# Substitutions in a nanobody against a Dyella DesA/ISL3 protein

The target is the DesA/ISL3 alpha bundle tail domain-containing protein from Dyella sp.

Target sequence: RERMQAVLAKRPALKTVCEFRNRLAELMEQRGADQALKGLQQWIVEAEQSGIRALQEFAQRLKGYSVASSV

Starting nanobody, numbered sequentially along the chain: QVQLVESGGGLAKPGGSLRLSCVATGTINAILREGWYRQAPGKDRELVAEITLLGKIKYADSVKGRFTISRDDAKNAVYLQMSDLKSEDTAVYYCNIFYVTNGGGIISVYNYWGQGTRVTVSS

Predicted complex (target, then binder):
Amino acid sequence: RERMQAVLAKRPALKTVCEFRNRLAELMEQRGADQALKGLQQWIVEAEQSGIRALQEFAQRLKGYSVASSV
Amino acid sequence: QVQLVESGGGLAKPGGSLRLSCVATGTINAILREGWYRQAPGKDRELVAEITLLGKIKYADSVKGRFTISRDDAKNAVYLQMSDLKSEDTAVYYCNIFYVTNGGGIISVYNYWGQGTRVTVSS
Repeated sequence: RERMQAVLAKRPALKTVCEFRNRLAELMEQRGADQALKGLQQWIVEAEQSGIRALQEFAQRLKGYSVASSV
Repeated sequence: QVQLVESGGGLAKPGGSLRLSCVATGTINAILREGWYRQAPGKDRELVAEITLLGKIKYADSVKGRFTISRDDAKNAVYLQMSDLKSEDTAVYYCNIFYVTNGGGIISVYNYWGQGTRVTVSS
């Protein structure tokens, strides 16, 4: 029975992805480009180091690397 | 160099429809936020509609239910479908993108505005 264990195994990564998504959404609502840049640079570094492929691929798309997004 | 090509403005009667298009060309790594603002004579520029990279959409209260923003990521295009037009919608409409570039490993963020397209709604 994988139902409960699969949910628990996905819960930490889902929470982390939601937190990254929320932070990125806040950056997208920034009115100043300099402030958004600083937050985006930090977001990208943390996403690349997250160990979560979806976040790593999204960071690469923001940096202009689209090839990984096809997976 | 980024350029915005805006189209679809013009003259409409009350109750009519227009569809604005804005296509971004040039080196853009990602568009974080894009949309439409408008400015009527003697008034401040105001947000009409915007959509973020994550898909969050905002509308001005005055256009909700009448205007629909959409985008085509493959073309770097954003559209504004304007329906049930009213004289108060008369304005110059500006496409705006809030976008990311990466030149030589250096990431930058910019706000860029189109030249505007005039929409006139009169009987």

All structures and binding outcomes here are computed predictions, and none comes from an experiment.

1. Where does a candidate with N29Y and L53I stand relative to the starting design, our first baseline? Far behind in predicted binding. In the baseline, binder Asn29 in CDR1 hydrogen-bonds to the backbone of target Lys63 and rests against Gly64, while binder Leu53 in CDR2 touches target Met28 and Phe58. The candidate cannot be placed reliably on the target. A bulky ring at 29 or altered branching at 53 could each be responsible.

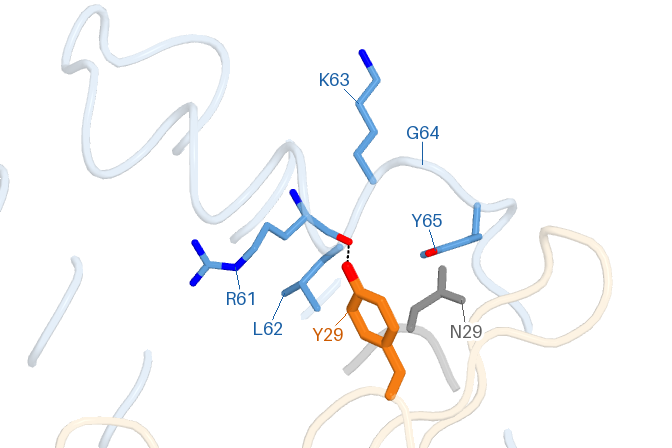
N29Y is shown near target Leu62, Lys63 and Gly64, with the old side chain gray, the new one orange and target residues blue. These views use one predicted model apiece and draw its polar contacts as dashes; the text counts only contacts that most of the models share.

2. Do T52I and F98Q together impair binding? Yes, predicted binding is severely impaired. Binder Thr52 in CDR2 lies against target Met28, and binder Phe98 in CDR3 covers target Ala33 and Ala36. No dependable complex emerges after the change. Polar glutamine is plausibly a poor cover for two alanine methyl groups, although the larger isoleucine could also crowd the target methionine.

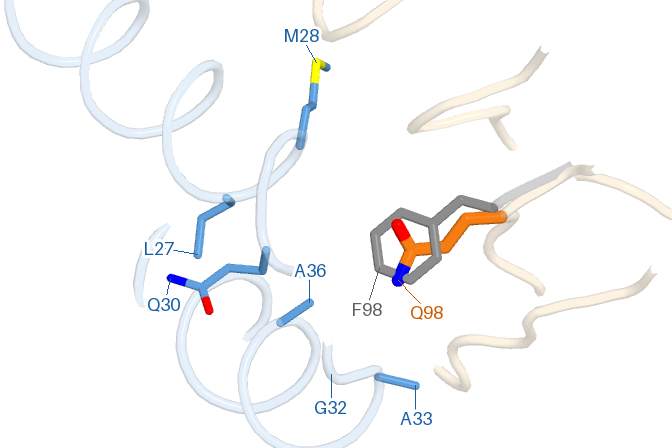
F98Q is overlaid on the baseline pose beside target Gln30, Ala33 and Ala36.

3. If we make R33E, do we lose affinity? Yes, predicted affinity falls sharply. Binder Arg33 in CDR1 sits near target Arg31, so reversing its charge might seem helpful. However, it also hydrogen-bonds to the backbone of target Met28 and Gln30, and the candidate finds no convincing binding position. A glutamate side chain cannot donate bonds to backbone carbonyls, which suggests that these bonds matter more than relief from repulsion.

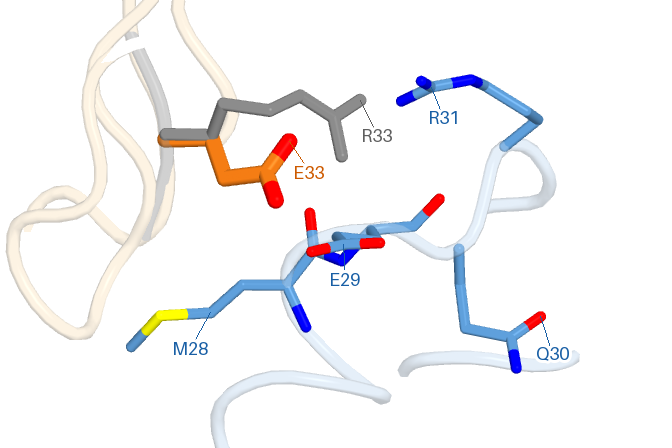
R33E is overlaid on the baseline pose next to target Met28, Glu29, Gln30 and Arg31.

4. Do L32R and L53G make a better binder, a worse one or an equivalent one? A far worse one, as modelled. Both binder leucines touch target Met28, and Leu53 also reaches target Phe58. The candidate's own contacts are too uncertain to read. It puts a charge on one side of a hydrophobic cluster and strips a side chain from the other, and either could disrupt the fit.

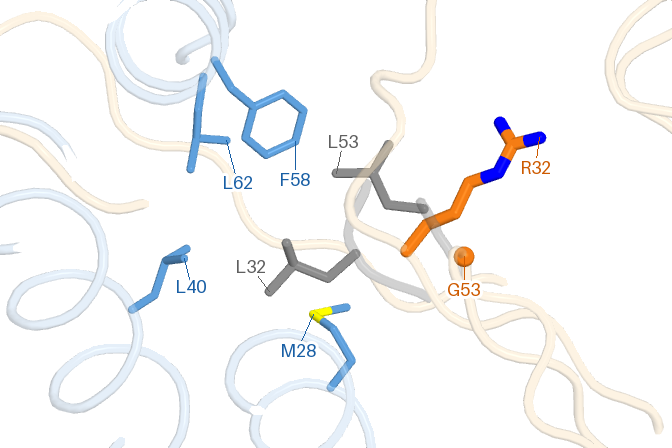
L32R and L53G appear with target Met28, Leu40, Phe58 and Leu62.

5. Is it true or false that L53S with S108M strengthens binding? False; predicted binding gets weaker. Binder Ser53 still touches target Met28 but loses the leucine's contact with Phe58. In CDR3, Met108 only grazes target Leu37, as serine does, and binder Val109 adds a contact with target Ala36. Reduced hydrophobic coverage at 53 is the likelier cause, though the two substitutions are not separated.

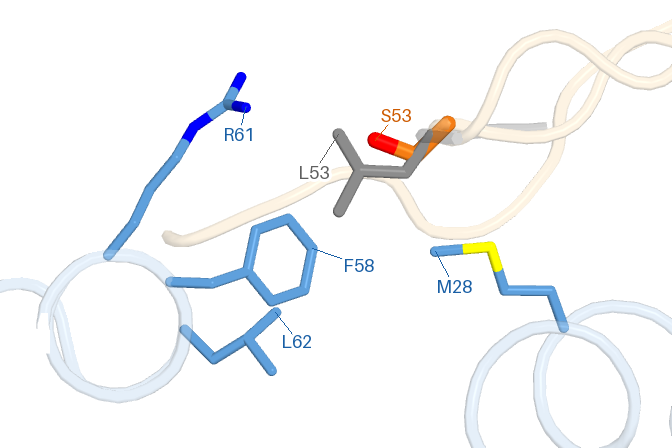
L53S is shown with target Met28, Phe58, Arg61 and Leu62.

6. Would you expect L32G to loosen the binder's hold? Yes, the modelled hold loosens greatly. Binder Leu32 in CDR1 leans on target Met28, and with glycine there the complex has no trustworthy arrangement. This lone substitution shows that the leucine matters in its own right, probably through nonpolar contact and perhaps by keeping the loop less flexible.

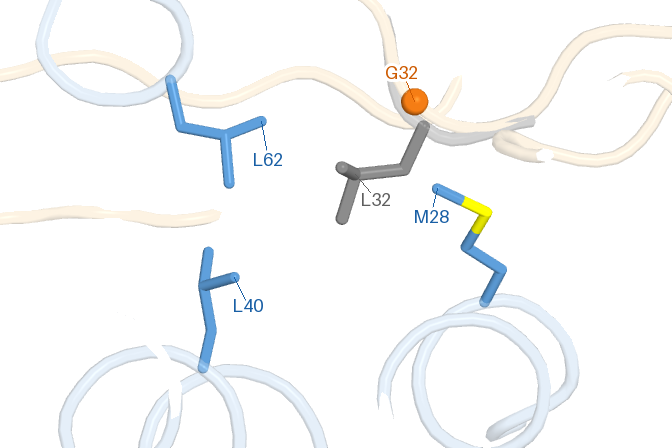
L32G is overlaid on the baseline pose near target Met28, Leu40 and Leu62.

7. Where does a candidate with L53F and V109A stand against the baseline? Far behind in computed binding. Baseline Leu53 meets target Met28 and Phe58, and binder Val109 in CDR3 meets target Ala33 and Leu37. Both replacements are nonpolar, yet the candidate's placement is uncertain. Phenylalanine may overfill one site, or alanine may underfill the other.

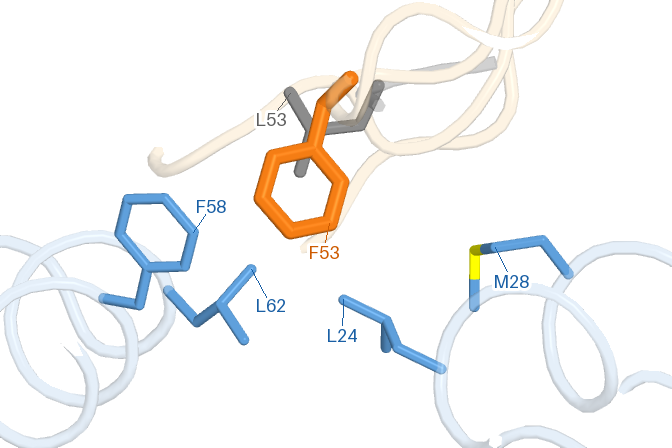
L53F appears among target Leu24, Met28, Phe58 and Leu62.

8. Do A30V and T101S impair binding? No, they improve predicted binding. Binder Ala30 in CDR1 scarcely reaches target Leu62, whereas Val30 settles against it. Position 101 in CDR3 has no stable target contact with either side chain. Valine's extra methyl groups are therefore the more plausible source of the gain, though it is not tested alone. The improvement comes even as binder Lys58 loses its salt bridge to target Glu29 and binder Val100 loses touch with target Leu40. Both substitutions enter the baseline.

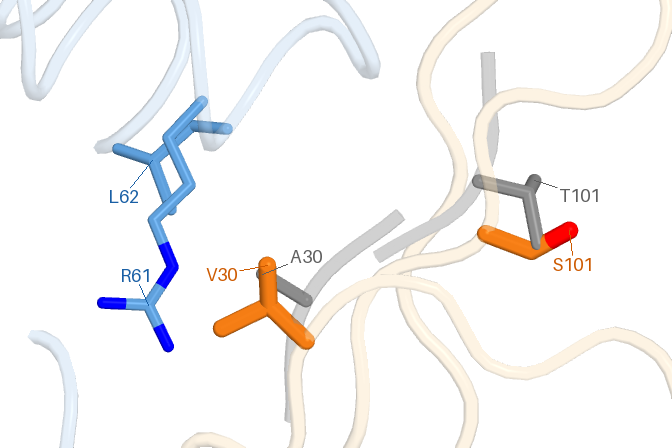
A30V and T101S are shown with target Arg61 and Leu62.

9. If we make I106E, do we lose affinity? No, we gain predicted affinity. Neither isoleucine nor glutamate at this CDR3 position holds a lasting contact with the target. Elsewhere, binder Asn29 gains a hydrogen bond to the backbone of target Leu62, and binder Asn102 stops pressing against target Lys63. The contacts offer no direct explanation, although glutamate may suit an exposed position or shift the loop. I106E joins the baseline.

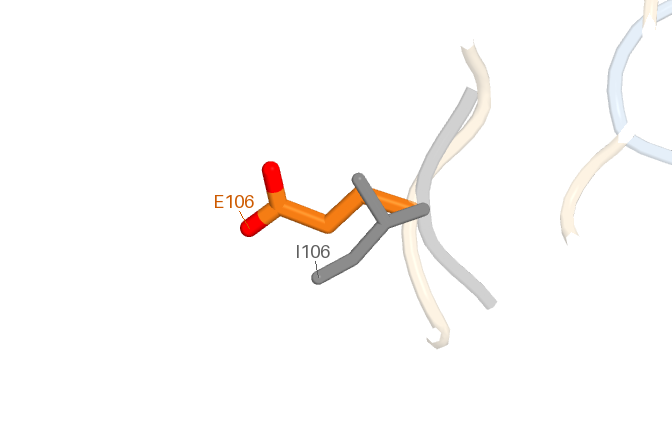
I106E is shown with no target residue close enough to be drawn.

10. Does V100M give a better, worse or equivalent binder? A far worse one, by prediction. In the current baseline, Val100 in CDR3 again touches target Leu40. Methionine keeps that contact and extends to target Leu62, while binder Ile107 picks up target Gln41. But binder Asn29 loses its bond to the Leu62 backbone, and binder Val30 loses a contact with target Arg61. The longer side chain may displace CDR1, costing more than its new contact supplies.

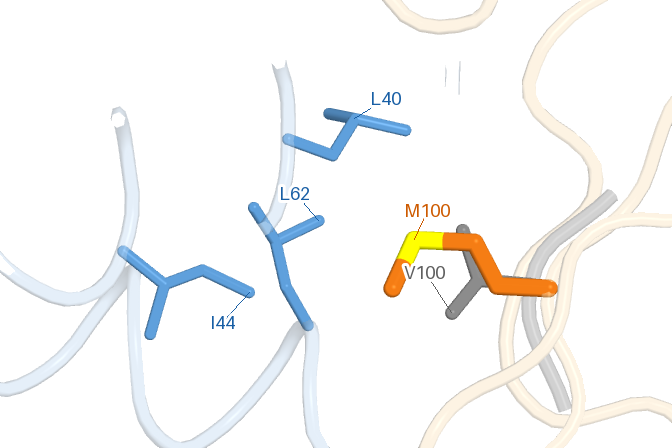
V100M appears beside target Leu40, Ile44 and Leu62.

11. Is it true or false that R33N with I107Q strengthens binding? False; computed binding gets much weaker. Binder Arg33 bonds to the backbone of target Met28 and Gln30 and lies along Arg31, while binder Ile107 in CDR3 touches target Leu37 and Lys63. The candidate yields no reliable complex. Asparagine may be too short to replace arginine, consistent with R33E, but the polar glutamine at 107 could also contribute.

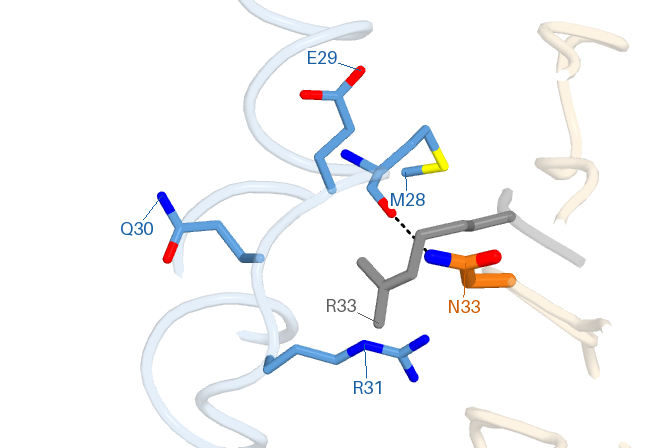
R33N is shown beside target Met28, Glu29, Gln30 and Arg31.

12. Would you expect N29D with F98T to loosen the hold? Yes, the predicted hold is much looser. Binder Asp29 lacks the asparagine's contacts with target Leu62 and Gly64, and binder Thr98 lacks the ring's contacts with target Gln30, Ala33 and Ala36. Binder Val30 also leaves target Arg61 and Leu62, and binder Leu53 leaves target Phe58. New contacts from binder Asn102 to target Leu62 and Lys63 do not compensate. The spread of losses suggests a shifted interface, for which neither substitution can be singled out.

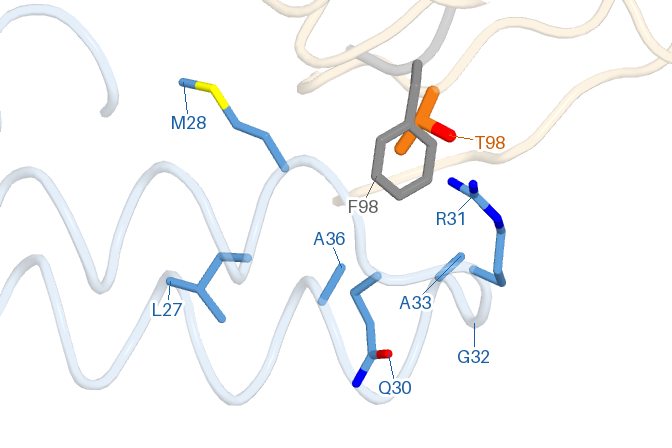
F98T appears with target Gln30, Gly32, Ala33 and Ala36.

13. Where does a candidate with L54I and I107L stand against the baseline? Far behind in modelled binding. Binder Leu54 in CDR2 spans target Leu24, Ala25 and Met28, whereas Ile54 reaches only Met28. Binder Leu107 keeps target Leu37 but loses Lys63, which binder Asn102 now leans on. Both substitutions preserve size and hydrophobic character, so branching appears to matter at one or both sites.

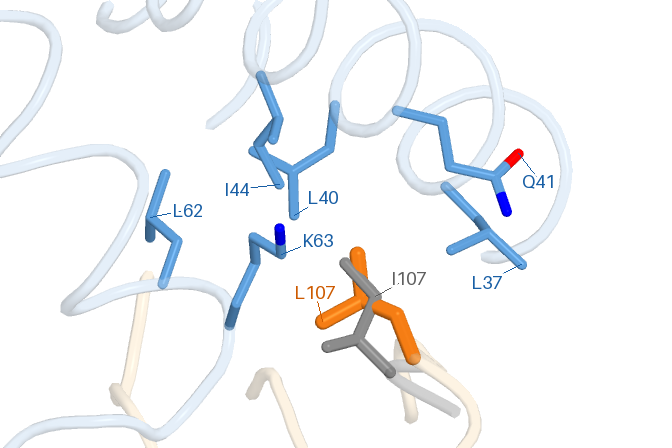
I107L is shown among target Leu37, Leu40, Gln41 and Lys63.

14. Does N102T impair binding? No; predicted binding is left about the same. Threonine at this CDR3 position retains the asparagine's hydrogen bond to the backbone of target Lys63, and binder Ile107 adds a contact with target Gln41. Either small polar residue seems able to serve here. With no clear gain, the baseline keeps Asn102.

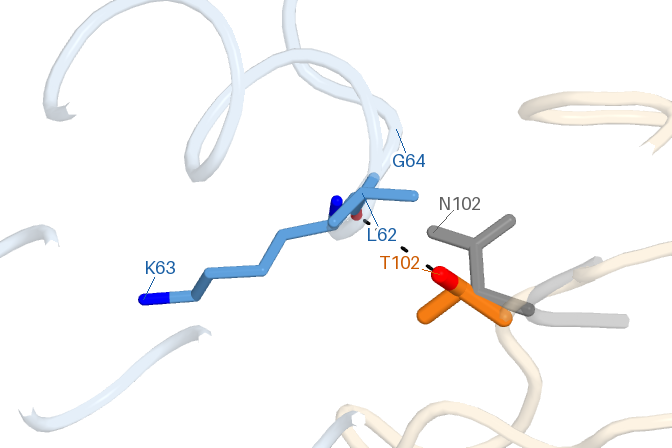
N102T appears next to target Leu62, Lys63 and Gly64.

15. If we make L32F, do we lose affinity? Yes, predicted affinity falls. Binder Phe32 adds target Leu24 and Leu40 to the leucine's contact with Met28, but its neighbors rearrange. Binder Leu53 loses target Phe58, and binder Val30 loses target Arg61. Binder Asn29 trades its contact with target Gly64 for a bond to the Arg61 backbone, while binder Asn102 settles against target Lys63 and Gly64. Taken with L32G, this suggests a site sized for leucine, where a ring disturbs the surrounding fit.

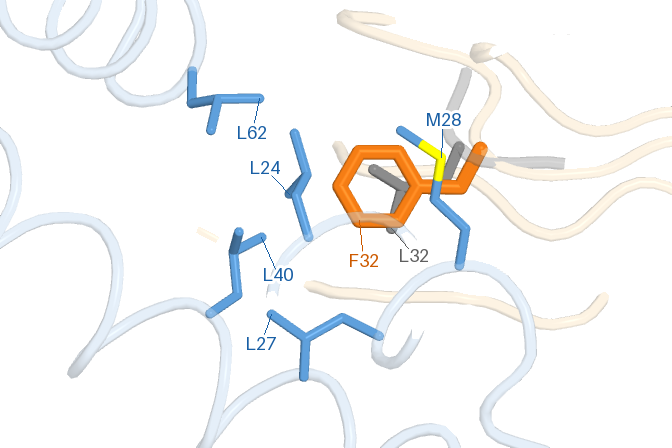
L32F is shown among target Leu24, Leu27, Met28, Leu40 and Leu62.

16. Do L32N and T52D make a better, worse or equivalent binder? A far worse one, as computed. Binder Leu32 and Thr52 both touch target Met28, and the candidate has no well-defined bound position. An amide and a carboxylate are costly to remove from water, so either could be a poor neighbor for the nonpolar methionine.

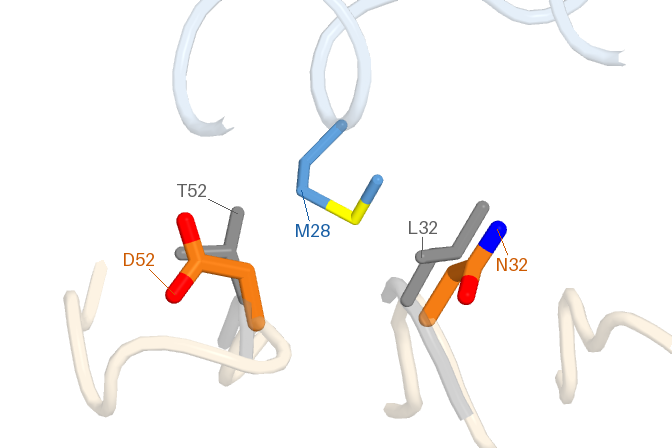
L32N and T52D appear with target Met28.

17. Is it true or false that F98Y strengthens binding? False; predicted binding gets much weaker. Binder Tyr98 forms a hydrogen bond to the backbone of target Gln30 but gives up the phenylalanine's close fit against Gln30, Ala33 and Ala36. Binder Leu54 also loses target Leu24. Accommodating the hydroxyl probably moves the ring off the alanines, at a cost the new bond does not repay.

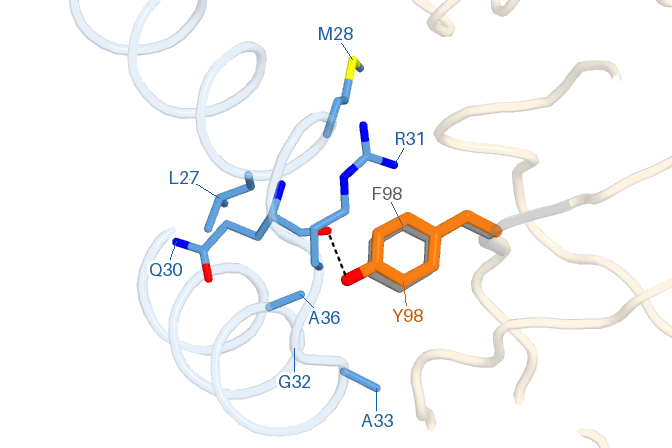
F98Y is shown beside target Gln30, Gly32, Ala33 and Ala36.

The best design carries A30V, T101S and I106E. It is predicted to bind far better than the starting nanobody, with a confidently modelled interface.

Final sequence: QVQLVESGGGLAKPGGSLRLSCVATGTINVILREGWYRQAPGKDRELVAEITLLGKIKYADSVKGRFTISRDDAKNAVYLQMSDLKSEDTAVYYCNIFYVSNGGGEISVYNYWGQGTRVTVSS

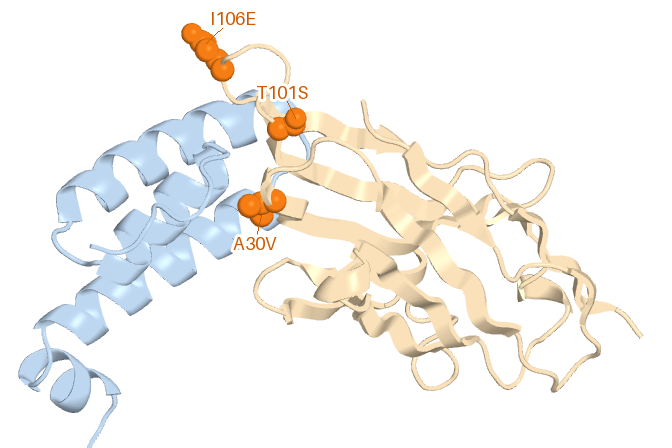
The final complex shows the target in pale blue, the binder in pale orange and the side chains that differ from the start as orange spheres.

The predictions favor a binder that covers this target's nonpolar helical surfaces with closely fitted side chains. Binder Leu32, Thr52, Leu53 and Leu54 surround target Met28, with Leu53 extending to target Phe58 and Leu54 to target Leu24 and Ala25. From CDR3, Phe98, Val100, Ile107 and Val109 together cover target Ala33, Ala36, Leu37 and Leu40. Single substitutions support leucine at 32, phenylalanine at 98 and compact valine at 100. Evidence for the others, and for binder Val30 against target Leu62, comes from paired changes.

Around this core, the predictions favor polar groups that reach the target backbone: binder Arg33 for target Met28 and Gln30, binder Asn29 for target Leu62, and asparagine or threonine at binder position 102 for target Lys63. The final model also pairs binder Lys56 with target Glu29, and binder Glu50 and Tyr37 with target Arg31, though no candidate varies them. Glutamate is preferred to isoleucine at binder position 106, outside the contact surface.

The predictions disfavor reversing the charge of binder Arg33, removing nonpolar side chains or adding polar ones around target Met28, and enlarging binder positions 32, 98 or 100. At each of those positions, the larger residue gains a new contact while existing ones are lost, and modelled binding weakens.